# Substitutions in a minibinder against a DUF2147 domain-containing protein

The target, a DUF2147 domain-containing protein: MATALPGRGHMRKTFKTLIMALPLAAASLLAQAADSPVGHWKTIDDETGKPKSVVQIEQLANGTLSGKVVEILQSNHGPNPTCDKCDGALKGKPIKGMTILWGLKPDGTAVWGGGSVLDPAKGKTYKAKITLTEGGKKLQMRGYVGIEALGRTQTWVRE

The starting minibinder, 72 residues long: SNEENLREIDEYADDVEEAIDFFQKLQEEFPGGGLTESEIVSHFMEYSGITDRDFALRIIRLMYYMARNINF

Here is the predicted structure of the unmutated complex.
């Protein structure tokens, strides 16, 4: 009988409300005191564990976060890789100096969403969400297509 | 191959975009998930009007490849 859903814990909706209330009260103080994604981040190749680049995240005047590649640490295409597969004006442009992350807005405790991220090696843009973890020392960069379940998360380490 | 997948993503870009749109709607109808790949393909064929099942499956798999090969 597959009629019993995992969600039969409908009595557990009080747990959801309780959990949301608890993080809201405590997390507001912690978030204000601890962490911002602004700063310099080493992007980590999750297959090799080695840093690939440094991305500088800053907050724009409109309140959104923007991220620019400020340093290339590892490249399979020489020391000055270009976005050969990018569309339009970005085609062939140096990856160093390129804005690859934009439009992120606060989306809950330690989460910024609703943005976009460019994979410059493939010239493809994805929807983006970031989450700060480990007291703001790590950034979980999730790029996805359509829905969050169709994506990949890369860990960036604060420089 | 990675080169073939990237070429086909560009060649069938409209179909891949339609699959992306389909998955957004699929999540609204089946928020808990639980569909097999075969069921997903059948729903995508109905959504898109694609009648060639092998082609519909290929489009779904190209979308998965795009999602799984994000790297910054």
């Amino acid at each position: 009988m597959a009629t019993a859903l995992p969600g039969r814990g409908h009595m557990r909706k009080t747990f959801k409300t309780l959990i949301m209330a608890l993080p809201l009260a405590a997390a507001s103080l912690l978030a204000q005191a601890a962490d911002s994604p602004v700063g310099h981040w080493k992007t980590i190749d999750d297959e090799t564990g080695k840093p690939k680049s440094v991305v500088q995240i800053e907050q724009l005047a409109n309140g959104t976060l923007s991220g620019k590649v400020v340093e290339i640490l590892q490249s399979n295409h020489g020391p000055n890789p270009t976005c050969d597969k990018c569309d339009g004006a970005l085609k062939g442009k140096p990856i160093k100096g390129m804005t690859i992350l934009w439009g992120l807005k606060p989306d809950g405790t330690a989460v910024w969403g609703g943005g976009s991220v460019l994979d410059p090696a493939k010239g493809k843009t994805y929807k983006a969400k970031i989450t700060l973890t480990e007291g703001g020392k790590k950034l979980q960069m999730r790029g996805y297509v359509g829905i969050e379940a169709l994506g990949r998360t890369q860990t960036w380490v604060r420089e | 191959s990675n080169e073939e997948n990237l070429r086909e993503i560009d060649e069938y870009a409209d179909d891949v975009e339609e699959a992306i749109d389909f998955f957004q709607k699929l999540q609204e109808e089946f928020p808990g998930g639980g569909l097999t790949e075969s069921e997903i393909v059948s729903h995508f064929m109905e959504y898109s009007g694609i009648t060639d099942r092998d082609f519909a499956l290929r489009i779904i798999r190209l979308m998965y490849y795009m999602a799984r090969n994000i790297n910054f």

The site is a set of target strands with two adjoining loop regions. One region presents Lys122 and Lys124, with Tyr126 and Lys127 further along the strand. The other is hydrophobic and carries Val145, Gly146, Ile147 and Leu150. Binder helices 1 and 3 lie against these, while the binder's tail, residues 69 to 72, reaches across the strands toward target Val117, Met141 and Trp156.

The structures and binding effects described here may be reasonable, but all are computed and none is measured. Each mutant is compared with its parent, the best design at that point. Substituted residues are always the binder's, and any residue numbered above 72 is the target's.

## The base of the tail and the hydrophobic loop

The first mutant changes arginine 68 to tryptophan and asparagine 69 to aspartate. Arg68 only grazes target Arg152, and Asn69 makes a backbone hydrogen bond to Lys122. The pair is predicted to be harmful. The mutant cannot be placed reliably on the target, so there are no new contacts to explain why.

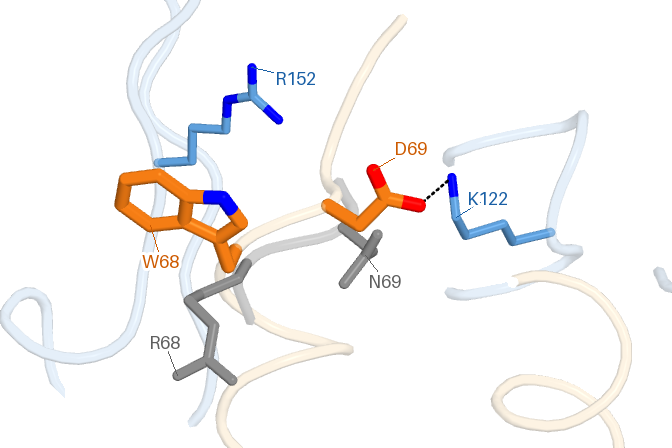
Arginine 68 to tryptophan and asparagine 69 to aspartate near Lys122 and Arg152, with old side chains gray, new ones orange and target residues blue. Here and below, any dashes link polar atoms that lie close in one sampled model; a bond that most other predictions lack is treated as absent in the text.

Next come glutamine 24 to glutamate and methionine 63 to valine. Gln24 rests against target Gly146, and Met63 against Leu150. This combination is predicted to be very helpful, and it becomes the parent. Glu24 stays on Gly146 and adds a salt bridge to Lys127, while Val63 hardly reaches Leu150. Nearby, Ile70 trades packing against Arg152 for Tyr144, and Met66 loses its hold on Tyr126. The new charge pair is a likely reason for the gain, though neither substitution is tested alone.

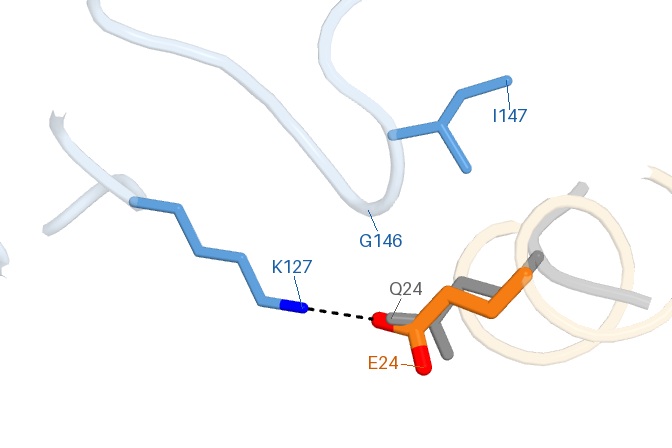
Glutamine 24 to glutamate, with target Lys127, Gly146 and Ile147.

Glutamine 27 to glycine is paired with tyrosine 64 to threonine. The old side chains lie against target Ile147 and Leu150, respectively. The predicted effect is very harmful, so the parent stays. Gly27 makes no lasting contact, and Thr64 only brushes Leu150. Both leave the hydrophobic loop less covered, and glycine may also destabilize helix 1.

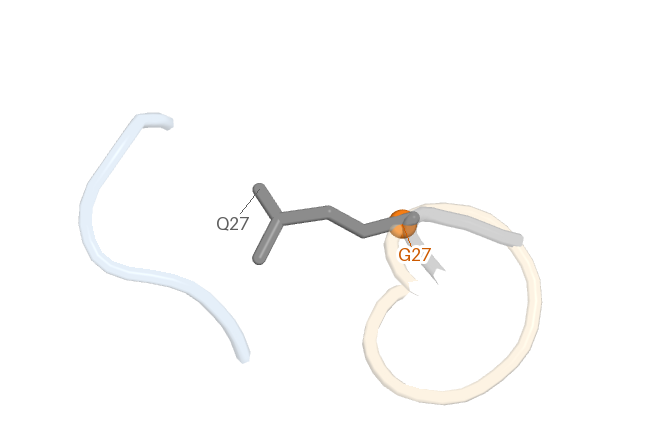
Glutamine 27 to glycine, with the old binder overlaid on the new pose and no target residue near enough to draw.

Another mutant takes glutamine 27 to tyrosine and asparagine 71 to aspartate. Gln27 touches Ile147, while Asn71 hydrogen bonds to target Lys52 and Gln154. Together they are predicted to be harmful and are dropped. Tyr27 still meets Ile147, and Asp71 keeps the Gln154 bond, forms a salt bridge with target Lys52 and has a backbone bond to Asp119. These contacts look favorable and do not explain the loss.

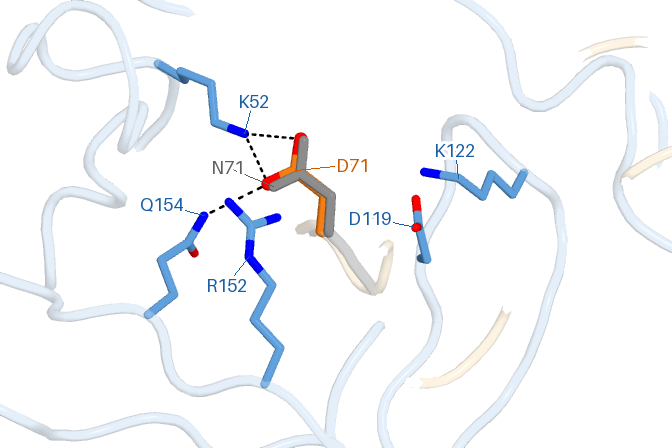
Asparagine 71 to aspartate among target Lys52, Asp119, Lys122, Arg152 and Gln154.

## Along helix 1

Leucine 6 to glutamate is made alone. Leu6 touches target Lys122 in the starting design but has no stable contact in the current parent. The substitution is predicted to be helpful and is carried forward. Glu6 lies against Lys122 and forms a salt bridge with it. Glutamate probably suits this spot because its methylenes can meet the lysine's aliphatic stem while its carboxylate pairs with the charged tip.

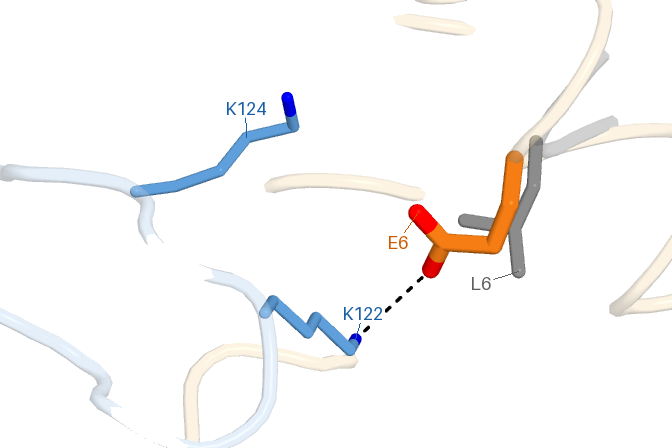
Leucine 6 to glutamate beside target Lys122 and Lys124.

Further along, isoleucine 20 to histidine comes with phenylalanine 23 to tyrosine. Ile20 sits on target Val145, and Phe23 on Ile147 and Leu150. In the prediction this pair is harmful, and it is not kept. Both new residues retain the same partners, so the contacts offer no clear cause. Placing polar groups against a hydrophobic loop may cost hydration without a hydrogen bond in return.

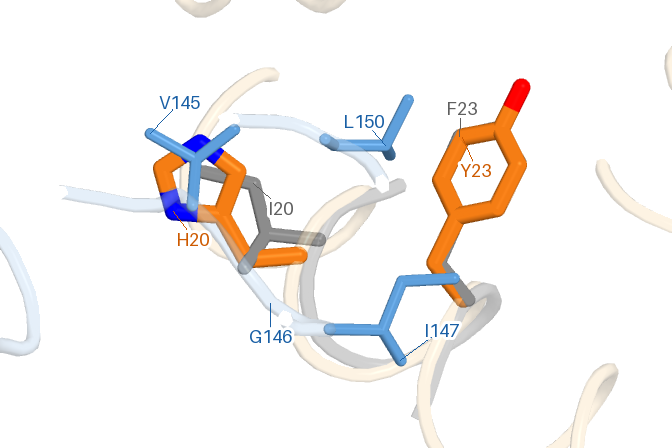
Isoleucine 20 to histidine and phenylalanine 23 to tyrosine, with target Val145, Gly146, Ile147 and Leu150.

## The tail and the flanking helix contacts

The next substitutions are glutamate 24 to tyrosine and isoleucine 70 to leucine. Glu24 pairs with Lys127 and touches Gly146. Ile70 fits against Tyr126, Gly143 and Tyr144, with a backbone bond to Arg152. They are predicted to be strongly harmful and are set aside. Tyr24 hydrogen bonds to the Gly146 backbone but gives up the salt bridge. Leu70 leans on Arg152 in place of Tyr144, and Phe72 gains some packing. Losing the Lys127 pairing is a plausible cause, although the altered shape at 70 could contribute.

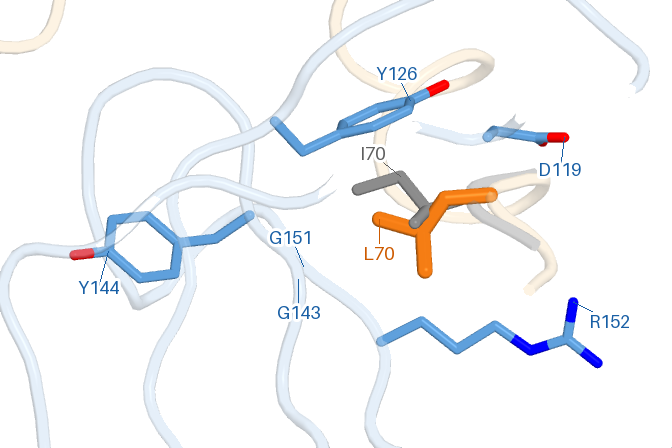
Isoleucine 70 to leucine near target Tyr126, Gly143, Tyr144 and Arg152.

Glutamate 6 to asparagine is combined with phenylalanine 72 to tryptophan. Glu6 pairs with Lys122, while Phe72 nestles among Val117, Met141, Gln154 and Trp156 and makes a backbone bond to target Lys52. The parent is retained, since the change is predicted to be harmful. Asn6 scarcely reaches Lys122. Trp72 keeps the old partners, adds Gly143 and hydrogen bonds to Gln154. The missing salt bridge, the bulkier ring or both could be responsible.

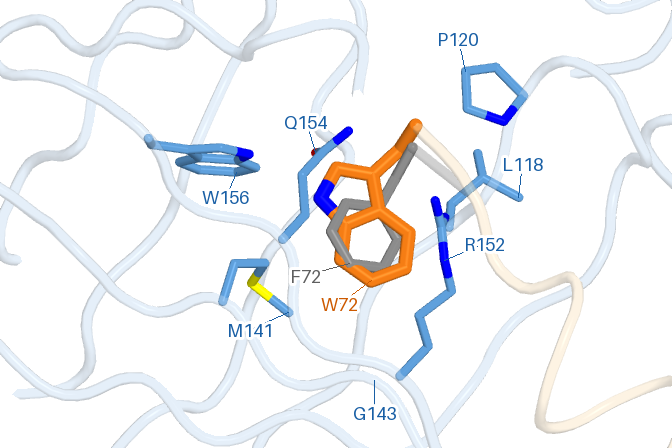
Phenylalanine 72 to tryptophan, with target Met141, Gly143, Gln154 and Trp156 among its neighbors.

Isoleucine 20 to methionine and methionine 66 to isoleucine exchange two hydrophobic side chains. Ile20 contacts Val145, and Met66 lightly touches Tyr126 and Val145. The exchange is predicted to be harmless but brings no gain, so it is not adopted. Both new residues rest on Val145, the tail gains some packing, and Glu6 loses its close fit against Lys122. Val145 seems to accept different aliphatic shapes.

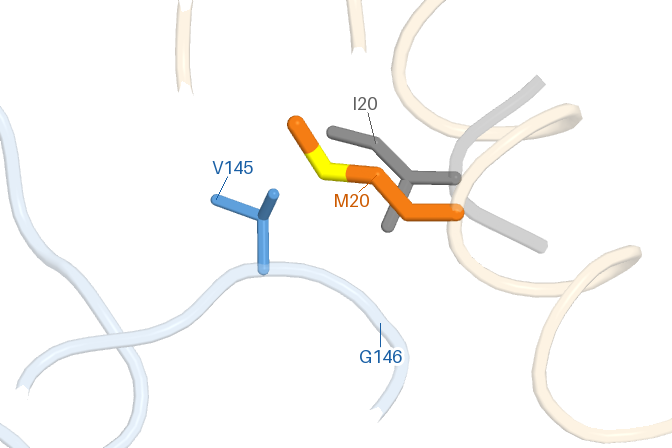
Isoleucine 20 to methionine beside target Val145 and Gly146.

Isoleucine 20 to serine, by itself, replaces that same Val145 partner with a small polar residue. The predicted effect is neutral, and the parent stands. Ser20 hydrogen bonds to the Gly146 backbone, while binder Val63 now contacts Val145. These adjustments may make up for the lost isoleucine.

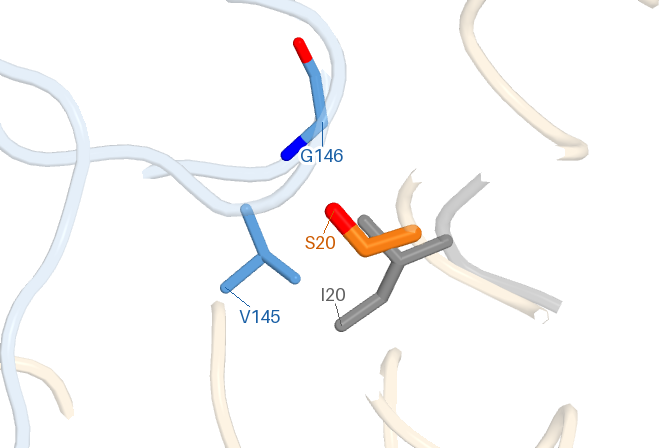
Isoleucine 20 to serine beside target Val145 and Gly146.

Back in the tail, asparagine 69 to arginine accompanies phenylalanine 72 to tyrosine. Asn69 has its backbone bond to Lys122, and Phe72 occupies the patch around Val117, Met141 and Trp156. This pair is predicted to be harmful and goes no further. Arg69 keeps the backbone bond but brings a positive charge close to Lys122. Tyr72 preserves the packing and adds a hydrogen bond to the Gly143 backbone. Charge repulsion is a reasonable suspect, as is the cost of burying a hydroxyl.

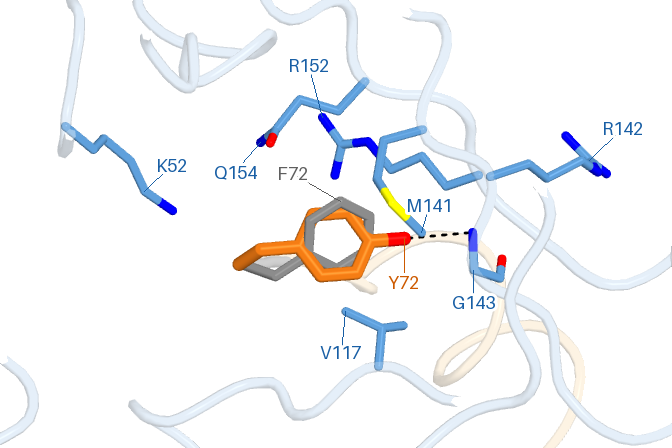
Phenylalanine 72 to tyrosine near target Lys52, Val117, Met141, Gly143 and Gln154.

## Around the lysines and the loop edge

One mutant changes glutamate 6 to alanine and isoleucine 9 to glutamate. Glu6 holds the salt bridge to Lys122, whereas Ile9 only skims Lys124. On balance the change is predicted to be harmless, without displacing the parent. Ala6 loses contact with the target, but Glu9 pairs with Lys124. One salt bridge apparently stands in for the other, suggesting some freedom in where the acid sits.

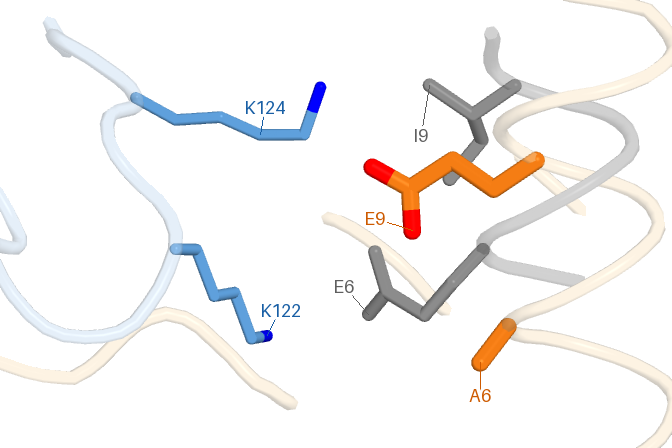
Glutamate 6 to alanine and isoleucine 9 to glutamate, with target Lys122 and Lys124.

Isoleucine 20 to serine returns, now with tyrosine 64 to phenylalanine. The old residues touch Val145 and Leu150, respectively. The prediction is neutral, and neither is kept. Ser20 again bonds to the Gly146 backbone as Val63 meets Val145, and Phe64 stays on Leu150. The hydroxyl of Tyr64 therefore looks dispensable when the ring remains.

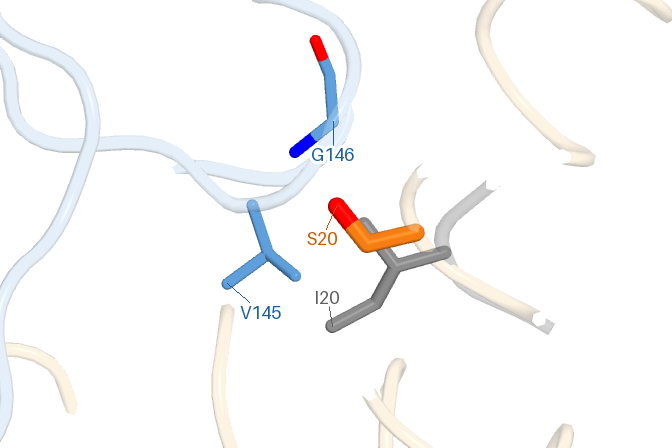
Isoleucine 20 to serine in the double mutant, with target Val145 and Gly146.

Aspartate 10 to glutamate is tried with serine 42 to aspartate. Asp10 forms a salt bridge with Lys124, while Ser42, on binder helix 2, has no regular target partner. These are predicted to be harmless, leaving the parent as it is. Neither new residue holds a target contact, and Glu24 picks up Ile147. Either the Lys124 bridge contributes little here or something else offsets its loss.

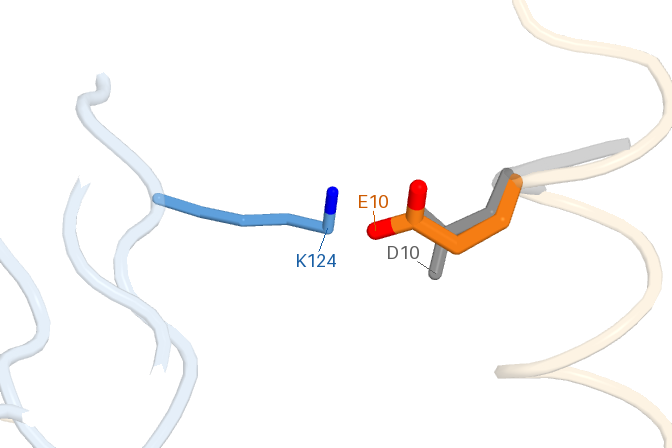
Aspartate 10 to glutamate near target Lys124.

## The strand surface and the hydrophobic loop beside it

Aspartate 10 to glutamate is then paired with phenylalanine 72 to tryptophan, altering the partner of Lys124 and the ring that sits on Val117, Met141 and Trp156. The combination is predicted to be harmful and is dropped. This time Glu10 keeps the salt bridge, while Trp72 gains Gly143 and loses Trp156. Since Glu10 is tolerated in the previous mutant and both Trp72 mutants fare worse, the larger ring is the likelier cause.

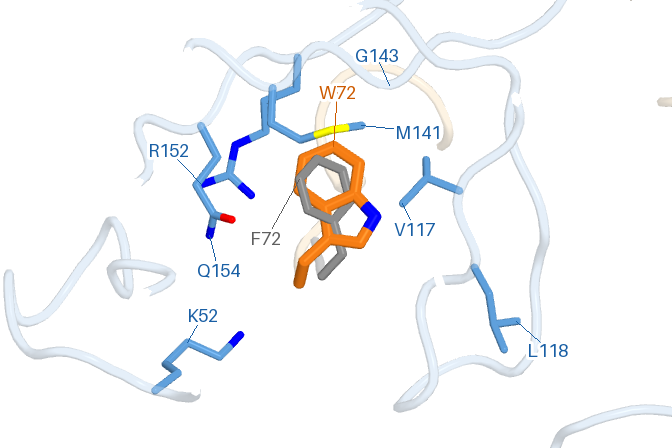
Phenylalanine 72 to tryptophan among target Lys52, Val117, Met141, Gly143 and Gln154.

Arginine 68 to glutamine comes with isoleucine 70 to histidine. Arg68 makes glancing contact with Arg152, and Ile70 lies against Tyr126, Gly143 and Tyr144 with a backbone bond to Arg152. The pair is predicted to be helpful, and this mutant becomes the parent. Gln68 hydrogen bonds to the Gly151 backbone and makes a backbone bond to Arg152. His70 fits against Tyr126, Gly143 and Arg152, keeps the backbone bond and adds hydrogen bonds to Gly143 and Gln154.

Around them, Met66 regains Tyr126 and Phe72 meets Leu118, while Asn71 loses its bond to Gln154 and Phe72 its packing there. The gain probably comes from satisfying polar groups on the strands while keeping them covered, and removing a positive charge near Arg152 may help. The two substitutions cannot be credited separately.

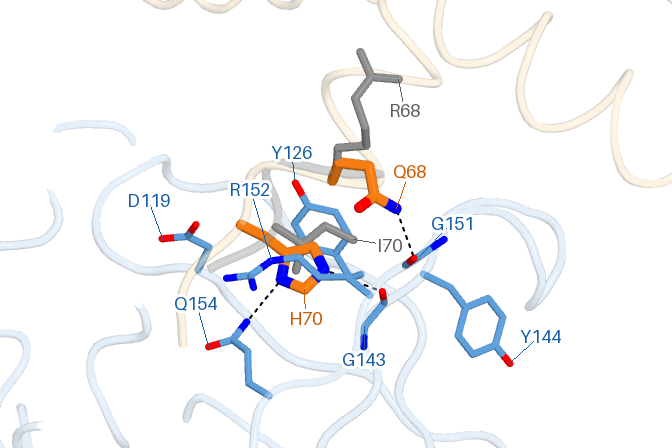
Arginine 68 to glutamine and isoleucine 70 to histidine, with target Tyr126, Gly143, Gly151, Arg152 and Gln154.

Glutamine 27 to phenylalanine changes a residue that rests on Ile147. It is predicted to be harmless but no better, so glutamine stays. Phe27 touches the same isoleucine, which suggests that glutamine already provides enough cover.

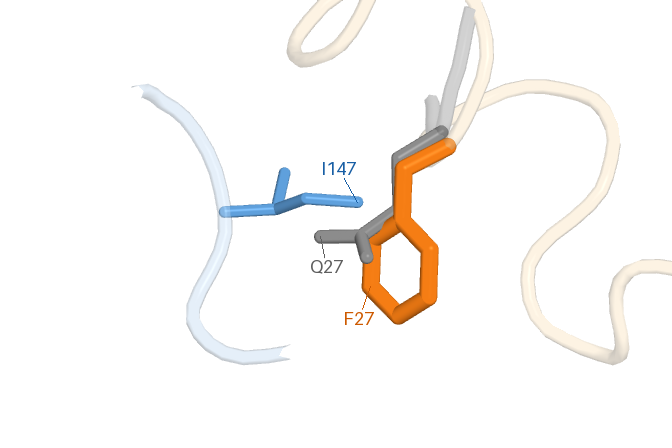
Glutamine 27 to phenylalanine beside target Ile147.

Aspartate 10 to glutamine is combined with alanine 67 to leucine. Asp10 pairs with Lys124, and Ala67 sits against Leu150. The predicted result is very harmful, and the parent is kept. No dependable bound arrangement emerges, so contacts cannot explain it. Leucine may be too large for the space alanine fills, though removing the charge at 10 may also matter.

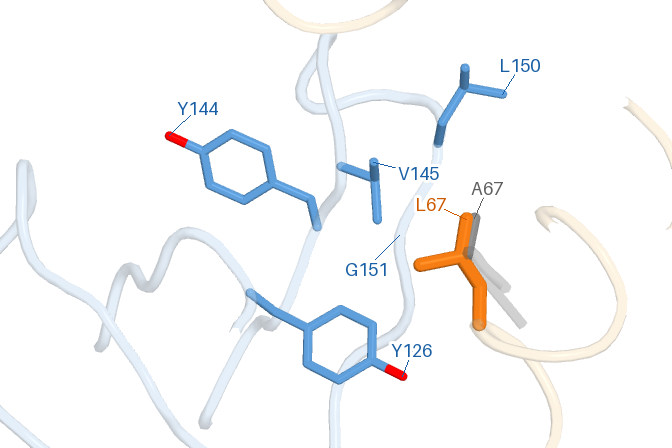
Alanine 67 to leucine near target Tyr126, Tyr144, Val145, Leu150 and Gly151.

## The whole interface

The best design overall has this sequence: SNEENEREIDEYADDVEEAIDFFEKLQEEFPGGGLTESEIVSHFMEYSGITDRDFALRIIRLVYYMAQNHNF

It carries leucine 6 to glutamate, glutamine 24 to glutamate, methionine 63 to valine, arginine 68 to glutamine and isoleucine 70 to histidine. It is predicted to be far better than the start, and its interface is modelled with confidence.

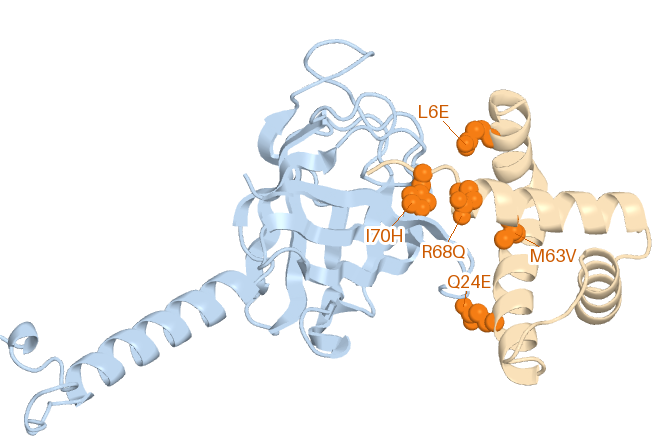
The final complex, with the target pale blue, the binder pale orange and side chains that differ from the start as orange spheres.

The predictions favor acids along helix 1 facing the target's lysines: Glu6 for Lys122, Asp10 for Lys124 and Glu24 for Lys127. Only the benefit of Glu6 is isolated, and an acid at 9 appears able to replace it. Against the hydrophobic loop, they favor Phe23, a side chain at 27 long enough to reach Ile147, an aromatic ring at 64 and the small Ala67. Position 20 tolerates methionine or serine.

On the strands, they favor Gln68 and His70 together for hydrogen bonding, asparagines at 69 and 71, and phenylalanine at 72 over Val117 and Met141. The choices to avoid all come from paired substitutions, so each is tentative: shrinking 27 and 64, adding polar rings at 20 and 23, losing the acid at 24, enlarging 67 or 72, and placing a charge at 69 or 71.